Side-chain changes in a nanobody designed against a bacterial rubrerythrin diiron-binding domain-containing protein

The target, a rubrerythrin diiron-binding domain-containing protein, is modelled with this sequence: MSEEGMVALLKDALQLEIEGWLFYRDATGTLPEGAVRDVFVYLTEQEEKHRQYINKELDHVQAGSMLDITGLGALKETTHDEVLVDAVRSAKDLSQHEASAIHTGMLLERNSWEFYHTAAQKATQPDEASLYRQLEEWEKLHLHLLEKAYDLLKERIWAENRFAPF

The starting nanobody, numbered sequentially like the target, is: EVQLVESGGGLVQAGGSLRLSCAASGSLEGSFNMRWYRQAPGKQRELVASIIIGVATVYVDSVKGRFTISRDNAENTLYLQMNSLKPEDTAVYYCWDQRRDGGISNYWGQGTQVTVSS

Predicted complex (target, then binder):
């Protein structure tokens, strides 16, 4: 029963990571070269790492093994947000397209964060709960990065056009 | 709880088009993320397309450019427009709906068969 619940949560997590990865990757293709696209390239890479790790854990559990989170440290995200945010702050010719893409990404990251928060509460095994809490923290970092970038873009677009932010 | 009923499947020649519908028994206002999945004989169910947060659409590579996911809140219906169909698209197509109602609830439709003949 708890193994069936764990597999179900891991499957839900995998699909969430696939959707995030697809969104950031595809959005990168429509964004102009610049700091915002660099943020999306970074997030694409992070979502791909999460997807690969969860898929590996799902395969492991479905083969009858215990969840093994010893490799989780290799996925550690550092505070790259300062460098990326500084690039956005210094960027020129920013647009509503870029702001709209970031806003959508913020909503996706909030959804992912809330999923992992709930999954950690539902988890019945210590390693399972630790996995979801770590993923929750990483999605919070992604949300924080996007929020900082959005605030900078919103204010600059508003100042340049003398209209309310979107 | 919500019931999902798919329709619009059938037999079509390669290169043809079909539009799948998924009628929800309740308002889509409660829905956050909706998806189309498909399952070919002997294969696992796979994601086809999602409409996330009501606005963001994503597609797996094998259908990108050929399929379009959309939803109509007034009709409480999710759609999948499938163009340039290939025999590889033959599968049972399933609608999926995730709702926020004090927690997270997932609902599945019963599926509709799509068969693409060469």
């Amino acid at each position: 029963m708890s193994e069936e619940g764990m597999v179900a949560l891991l499957k839900d997590a995998l699909q969430l990571e696939i959707e995030g990865w697809l969104f950031y990757r595809d959005a990168t293709g429509t964004l102009p070269e610049g700091a915002v696209r660099d943020v999306f390239v970074y997030l694409t890479e992070q979502e791909e790492k999460h997807r690969q790790y969860i898929n590996k854990e799902l395969d492991h559990v479905q083969a009858g093994s215990m969840l093994d989170i010893t490799g989780l440290g290799a996925l550690k995200e550092t505070t790259h947000d300062e460098v990326l945010v500084d690039a956005v702050r210094s960027a020129k010719d920013l647009s509503q397209h870029e702001a709209s893409a970031i806003h959508t990404g913020m909503l996706l990251e909030r959804n992912s964060w809330e999923f992992y928060h709930t999954a950690a509460q539902k988890a019945t095994q210590p390693d399972e709960a630790s996995l979801y809490r770590q993923l929750e923290e990483w999605e919070k970092l992604h949300l924080h990065l996007l929020e900082k970038a959005y605030d900078l873009l919103k204010e600059r677009i508003w100042a340049e056009n003398r209209f309310a932010p979107f | 709880e919500v019931q999902l009923v798919e329709s619009g499947g059938g037999l079509v020649q390669a290169g043809g088009s079909l539009r799948l519908s998924c009628a929800a028994s309740g308002s889509l206002e409660g829905s956050f993320n909706m998806r189309w999945y498909r399952q070919a004989p002997g294969k696992q169910r796979e994601l086809v397309a999602s409409i996330i947060i009501g606005v963001a659409t994503v597609y797996v590579d094998s259908v990108k450019g050929r399929f379009t996911i959309s939803r109509d809140n007034a009709e409480n219906t999710l759609y999948l427009q499938m163009n340039s169909l290939k025999p590889e698209d033959t599968a049972v197509y399933y609608c999926w709906d995730q709702r926020r109602d004090g927690g997270i609830s997932n609902y599945w439709g019963q599926g509709t068969q799509v068969t693409v003949s060469s």

All structures and binding effects here are model predictions, and experiments might show otherwise.

On this prediction, I104L in CDR3 would make binding stronger. Neither isoleucine nor leucine keeps a lasting contact with the target, so local contacts do not explain the gain. Elsewhere, binder F32 meets target L107, while binder R100 loses its bonds to target N111 and E114. The mutant becomes the running best.

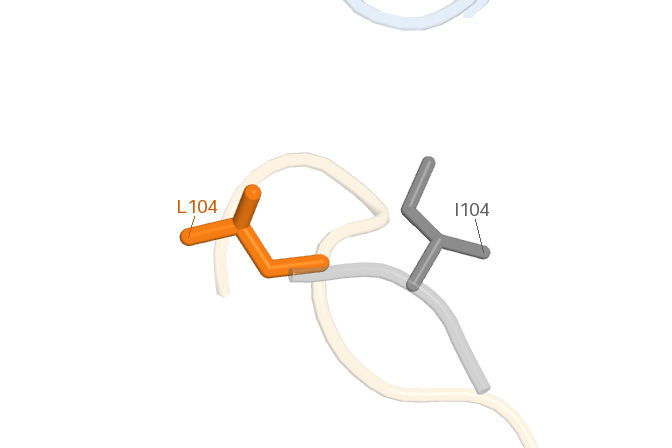
I104L, with no target residue near enough to draw; in close-ups the old side chain is gray, the new one orange and target residues blue. The close-ups each come from a single predicted structure, whose polar contacts are dashed; the description keeps to bonds found in a majority of the models.

Relative to the running best, F32L in CDR1 makes the predicted interaction neither stronger nor weaker. The phenylalanine lies against target L107 and N111, whereas the smaller leucine makes no lasting contact. The binder repositions and its V55 reaches target L107 and L108, perhaps compensating. F32 stays.

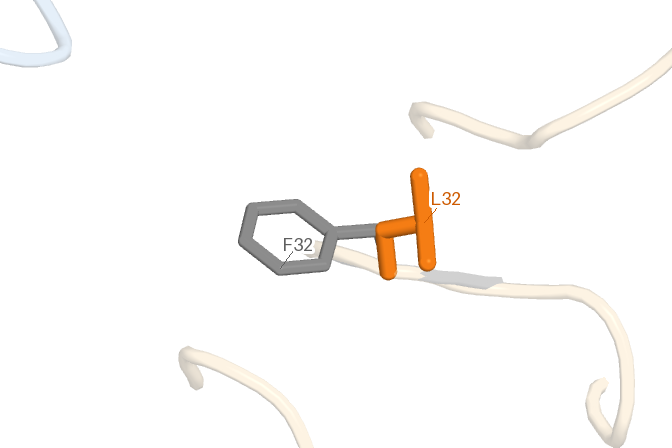
F32L, with the old binder superimposed on the new pose and no target residue within drawing range.

Predicted binding by the CDR3 mutant Q98Y trails that of the running best. The glutamine hydrogen-bonds to target N111, which the tyrosine only grazes. A bulky ring seems a poor substitute for the amide, even though binder R100 picks up a bond to N111. Q98 is retained.

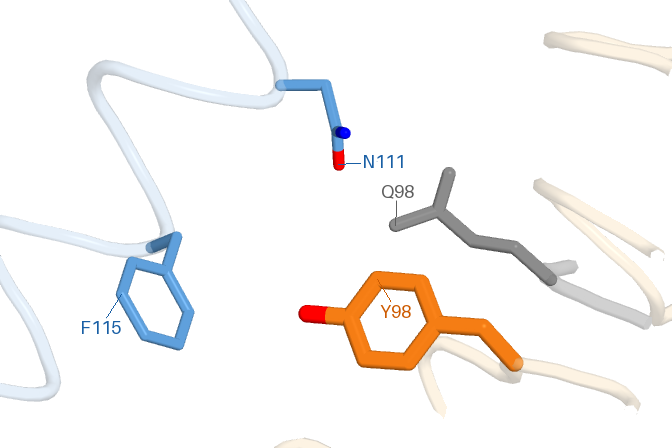
Q98Y, with target N111 and F115.

Following I52N in CDR2, the modelled complex shows severely impaired binding. The isoleucine rests against target T104 and L108. Asparagine keeps only L108, the binder sits differently, and its N33 loses a hydrogen bond to target E19. A polar amide probably suits this largely nonpolar spot poorly, and the change is dropped.

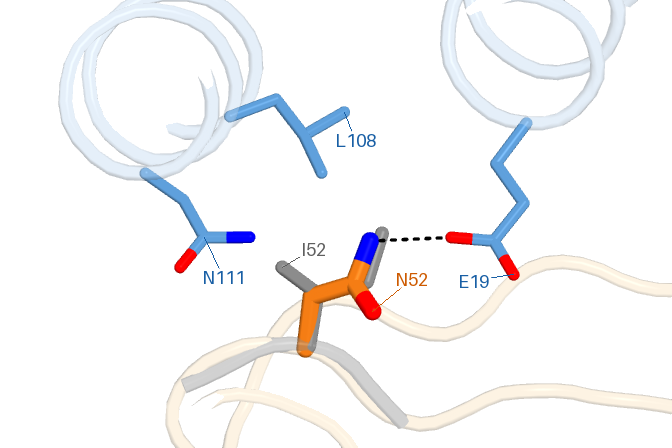
I52N, with the old binder superimposed on the new pose, and target E19, L108 and N111.

In terms of predicted binding, I52Q makes the binder far inferior to the running best. No reliable binding arrangement emerges, so glutamine's contacts cannot be compared with those of isoleucine at target T104 and L108. That both amides fare so badly suggests a need for a hydrophobic side chain, and I52 stays.

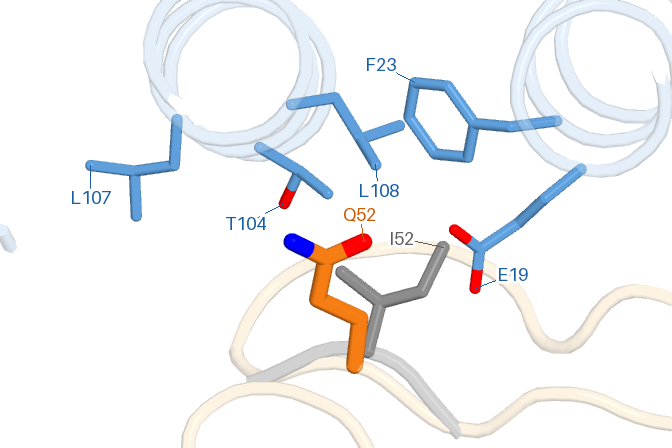
I52Q superimposed on the earlier design's pose, with target E19, F23, T104, L107 and L108.

Y59S in CDR2 leaves the computed hold on the target about as it was. The tyrosine only skims target L22 and D26, and serine only skims L22. The ring apparently contributes little at this edge of the interface. The running best keeps Y59.

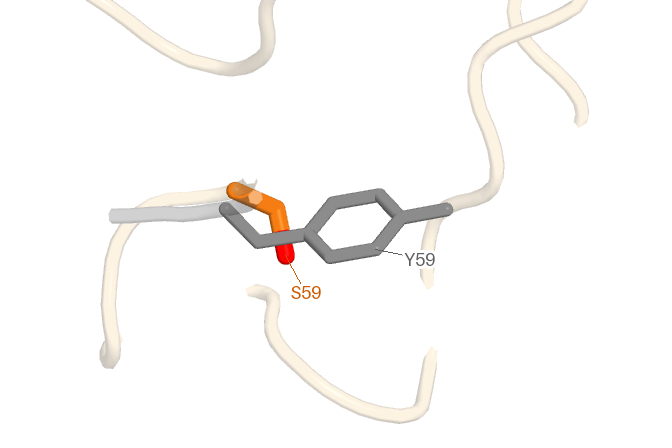
Y59S, with no target residue close enough to show.

On this prediction, N33Y in CDR1 would weaken binding. The asparagine hydrogen-bonds to target E19, while tyrosine lies against L16 and E19 without that bond. The added bulk seemingly does not repay the lost polar contact, and the change is not kept.

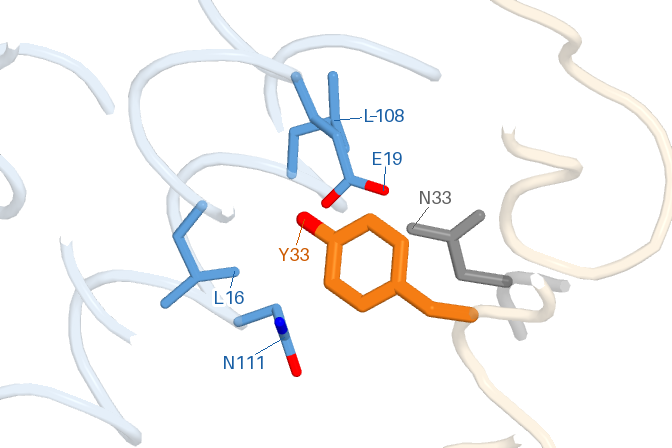
N33Y, with target L16, E19, L108 and N111.

Relative to the running best, A56I in CDR2 strengthens the predicted interaction. Alanine hardly reaches target F23 and T104, but isoleucine nestles against both, along with L107 and L108. The larger branched side chain plausibly fills a hydrophobic patch that a methyl group leaves open. The binder also settles into a new position, with its N33 hydrogen-bonding to target N111 instead of E19. The running best now carries I104L/A56I.

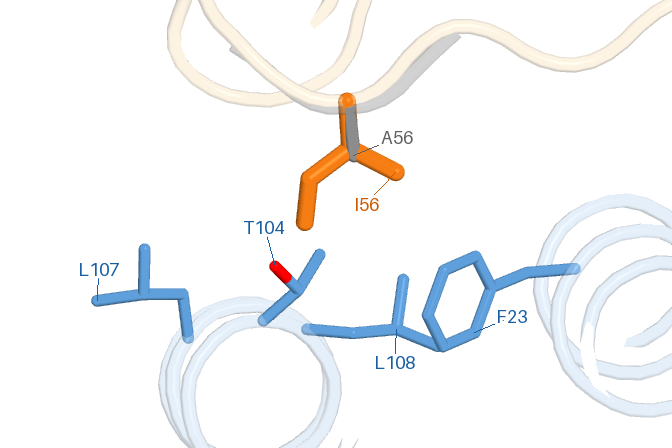
A56I, with the old binder superimposed on the new pose, and target F23, T104, L107 and L108.

Predicted binding by the CDR2 mutant V58I resembles that of the running best. Valine and isoleucine both lie against target E19, L22 and F23, so the extra carbon finds no new partner. Neighbouring binder I56 loses touch with F23. V58 is retained.

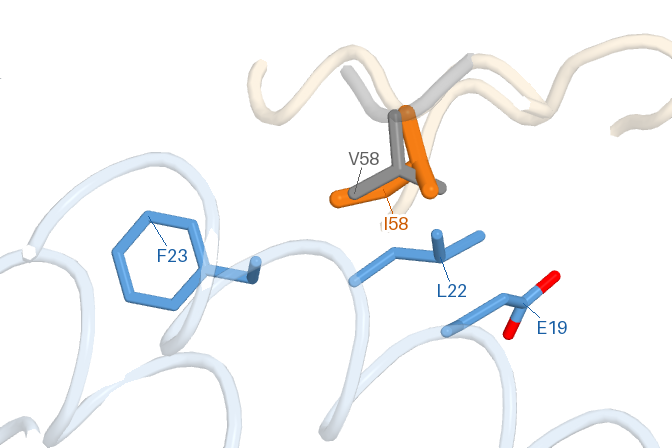
V58I, with target E19, L22 and F23.

Following L104M, the modelled complex shows impaired binding. In the current running best, binder L104 has come to rest against target F115, T118, A119 and K122. Methionine merely brushes E114 and T118. Its flexible, unbranched chain probably fits this helical surface less snugly, and L104 stays.

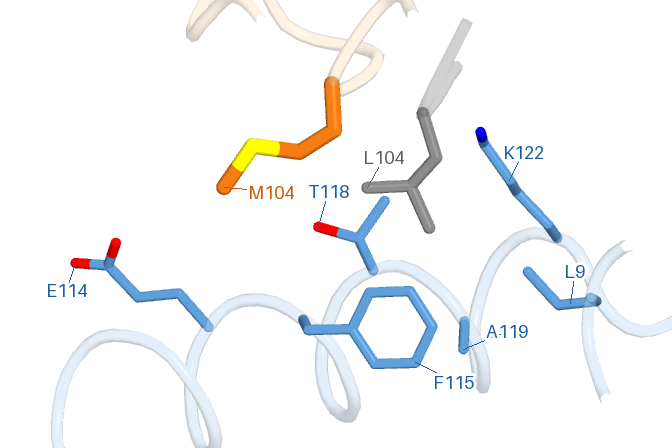
L104M, with target L9, E114, F115, T118, A119 and K122.

In terms of predicted binding, L104E makes the binder much inferior to the running best. Glutamate forms a salt bridge with target K122 but gives up leucine's contacts with F115, T118 and A119. Binder I52 also loses target L108 and N111. The charge pair appears to be worth far less than the nonpolar fit, and the change is discarded.

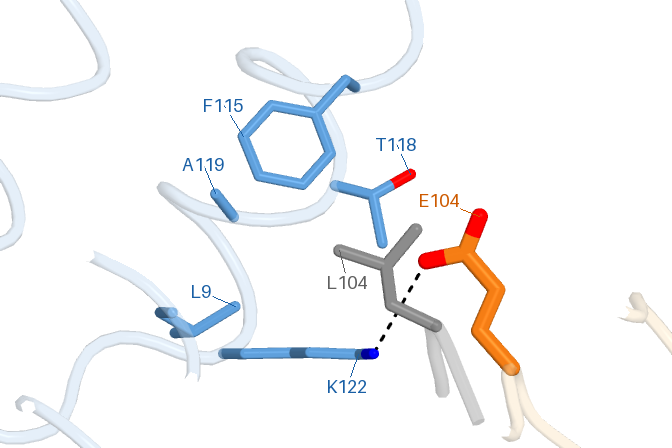
L104E, with target L9, F115, T118, A119 and K122.

S50K in CDR2 leaves the computed hold on the target much looser than that of the running best. The serine sits against target E19 and hydrogen-bonds to it, whereas the lysine mutant yields no dependable model of the complex. Lysine could in principle pair with glutamate, but it may be too long for this space. S50 stays.

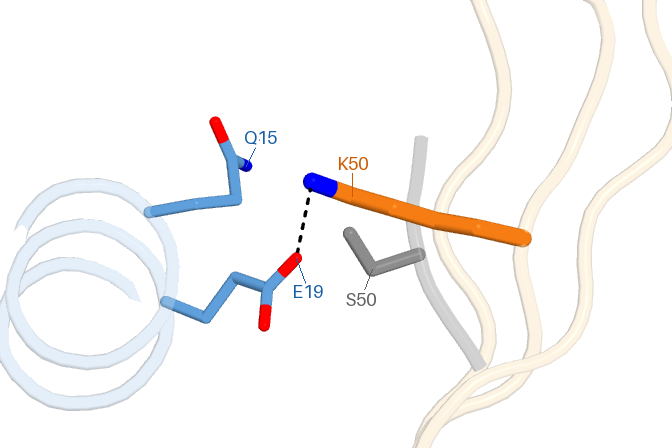
S50K, with target Q15 and E19.

On this prediction, R35L would make binding far weaker. The CDR1 arginine lies along target Q15 and forms a salt bridge with E19. Leucine keeps only the Q15 contact, and binder N33 and I52 lose their contacts with target N111. The salt bridge likely helps anchor the interface, and R35 is retained.

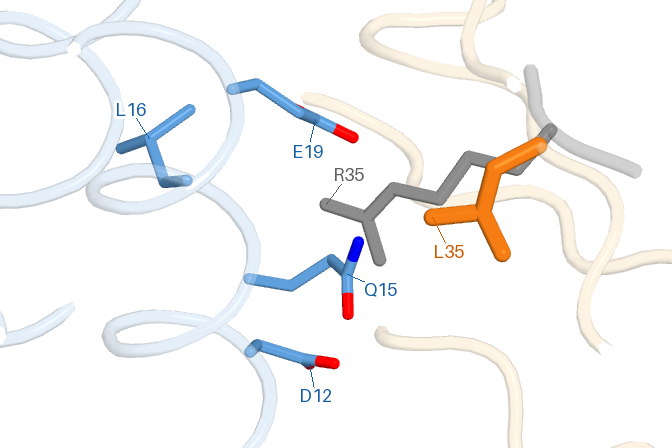
R35L, with target D12, Q15, L16 and E19.

Relative to the running best, I56L greatly weakens the predicted interaction. Leucine keeps isoleucine's contacts with target F23, T104 and L108 but misses L107, and binder I52 loses target L108. The two side chains are isomers, so branching close to the backbone may matter, although these modest contact changes do not fully account for so large a drop. I56 stays.

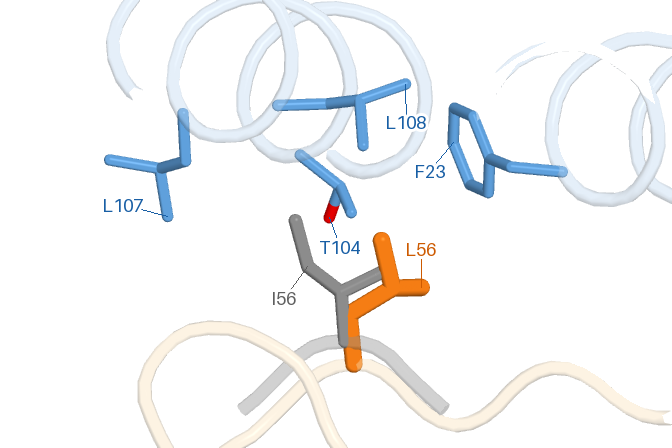
I56L, with target F23, T104, L107 and L108.

Predicted binding by the N33R mutant surpasses that of the running best. The asparagine hydrogen-bonds to target N111. Arginine preserves that bond, adds a hydrogen bond to S112 and a salt bridge with E19, and lies along L16 and E19. Binder F32 also gains contact with target F115. Tyrosine reached L16 and E19 too, in an earlier background, so arginine's advantage probably comes from its charge and hydrogen bonding. The change is kept.

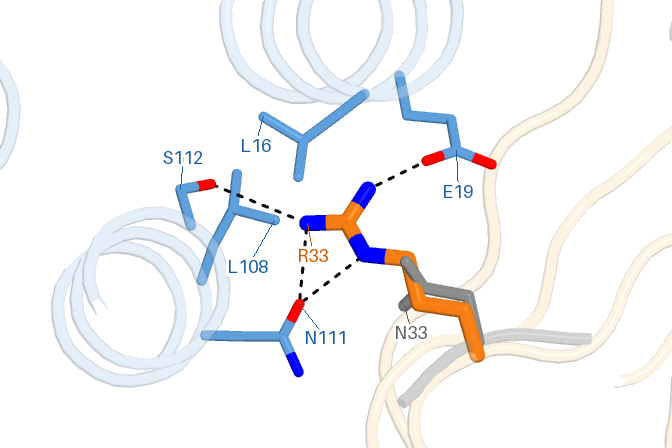
N33R, with target L16, E19, L108, N111 and S112.

The overall best design is I104L/A56I/N33R, which has a confidently modelled interface and is predicted to bind far better than the starting nanobody. Its sequence is: EVQLVESGGGLVQAGGSLRLSCAASGSLEGSFRMRWYRQAPGKQRELVASIIIGVITVYVDSVKGRFTISRDNAENTLYLQMNSLKPEDTAVYYCWDQRRDGGLSNYWGQGTQVTVSS

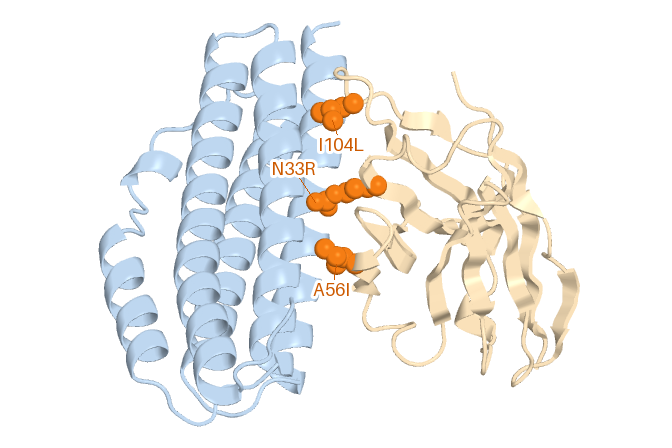
The whole final complex, with the target pale blue, the binder pale orange and side chains that differ from the start as orange spheres.

On this helical target surface, the predictions favor polar partners around target E19 and closely fitted hydrophobic side chains beside them. E19 is best served by arginines at binder positions 33 and 35 and a small hydrogen-bonding serine at 50. The patch formed by target F23, T104, L107 and L108 favors isoleucine at binder 52 and 56, while the surface around target F115, T118 and A119 favors leucine at binder 104. Glutamine is preferred to tyrosine at binder 98. Salt bridges from binder D61, K64 and R100 to target R25, D26 and E114, respectively, are also modelled but were not tested by substitution.

Binder positions 32, 58 and 59 tolerate the changes tried, with no predicted gain. The predictions advise against amides at 52, lysine at 50, tyrosine at 33, leucine at 35, and methionine or glutamate at 104. They also warn against treating hydrophobic residues as interchangeable, since even leucine in place of isoleucine at 56 carries a large computed cost.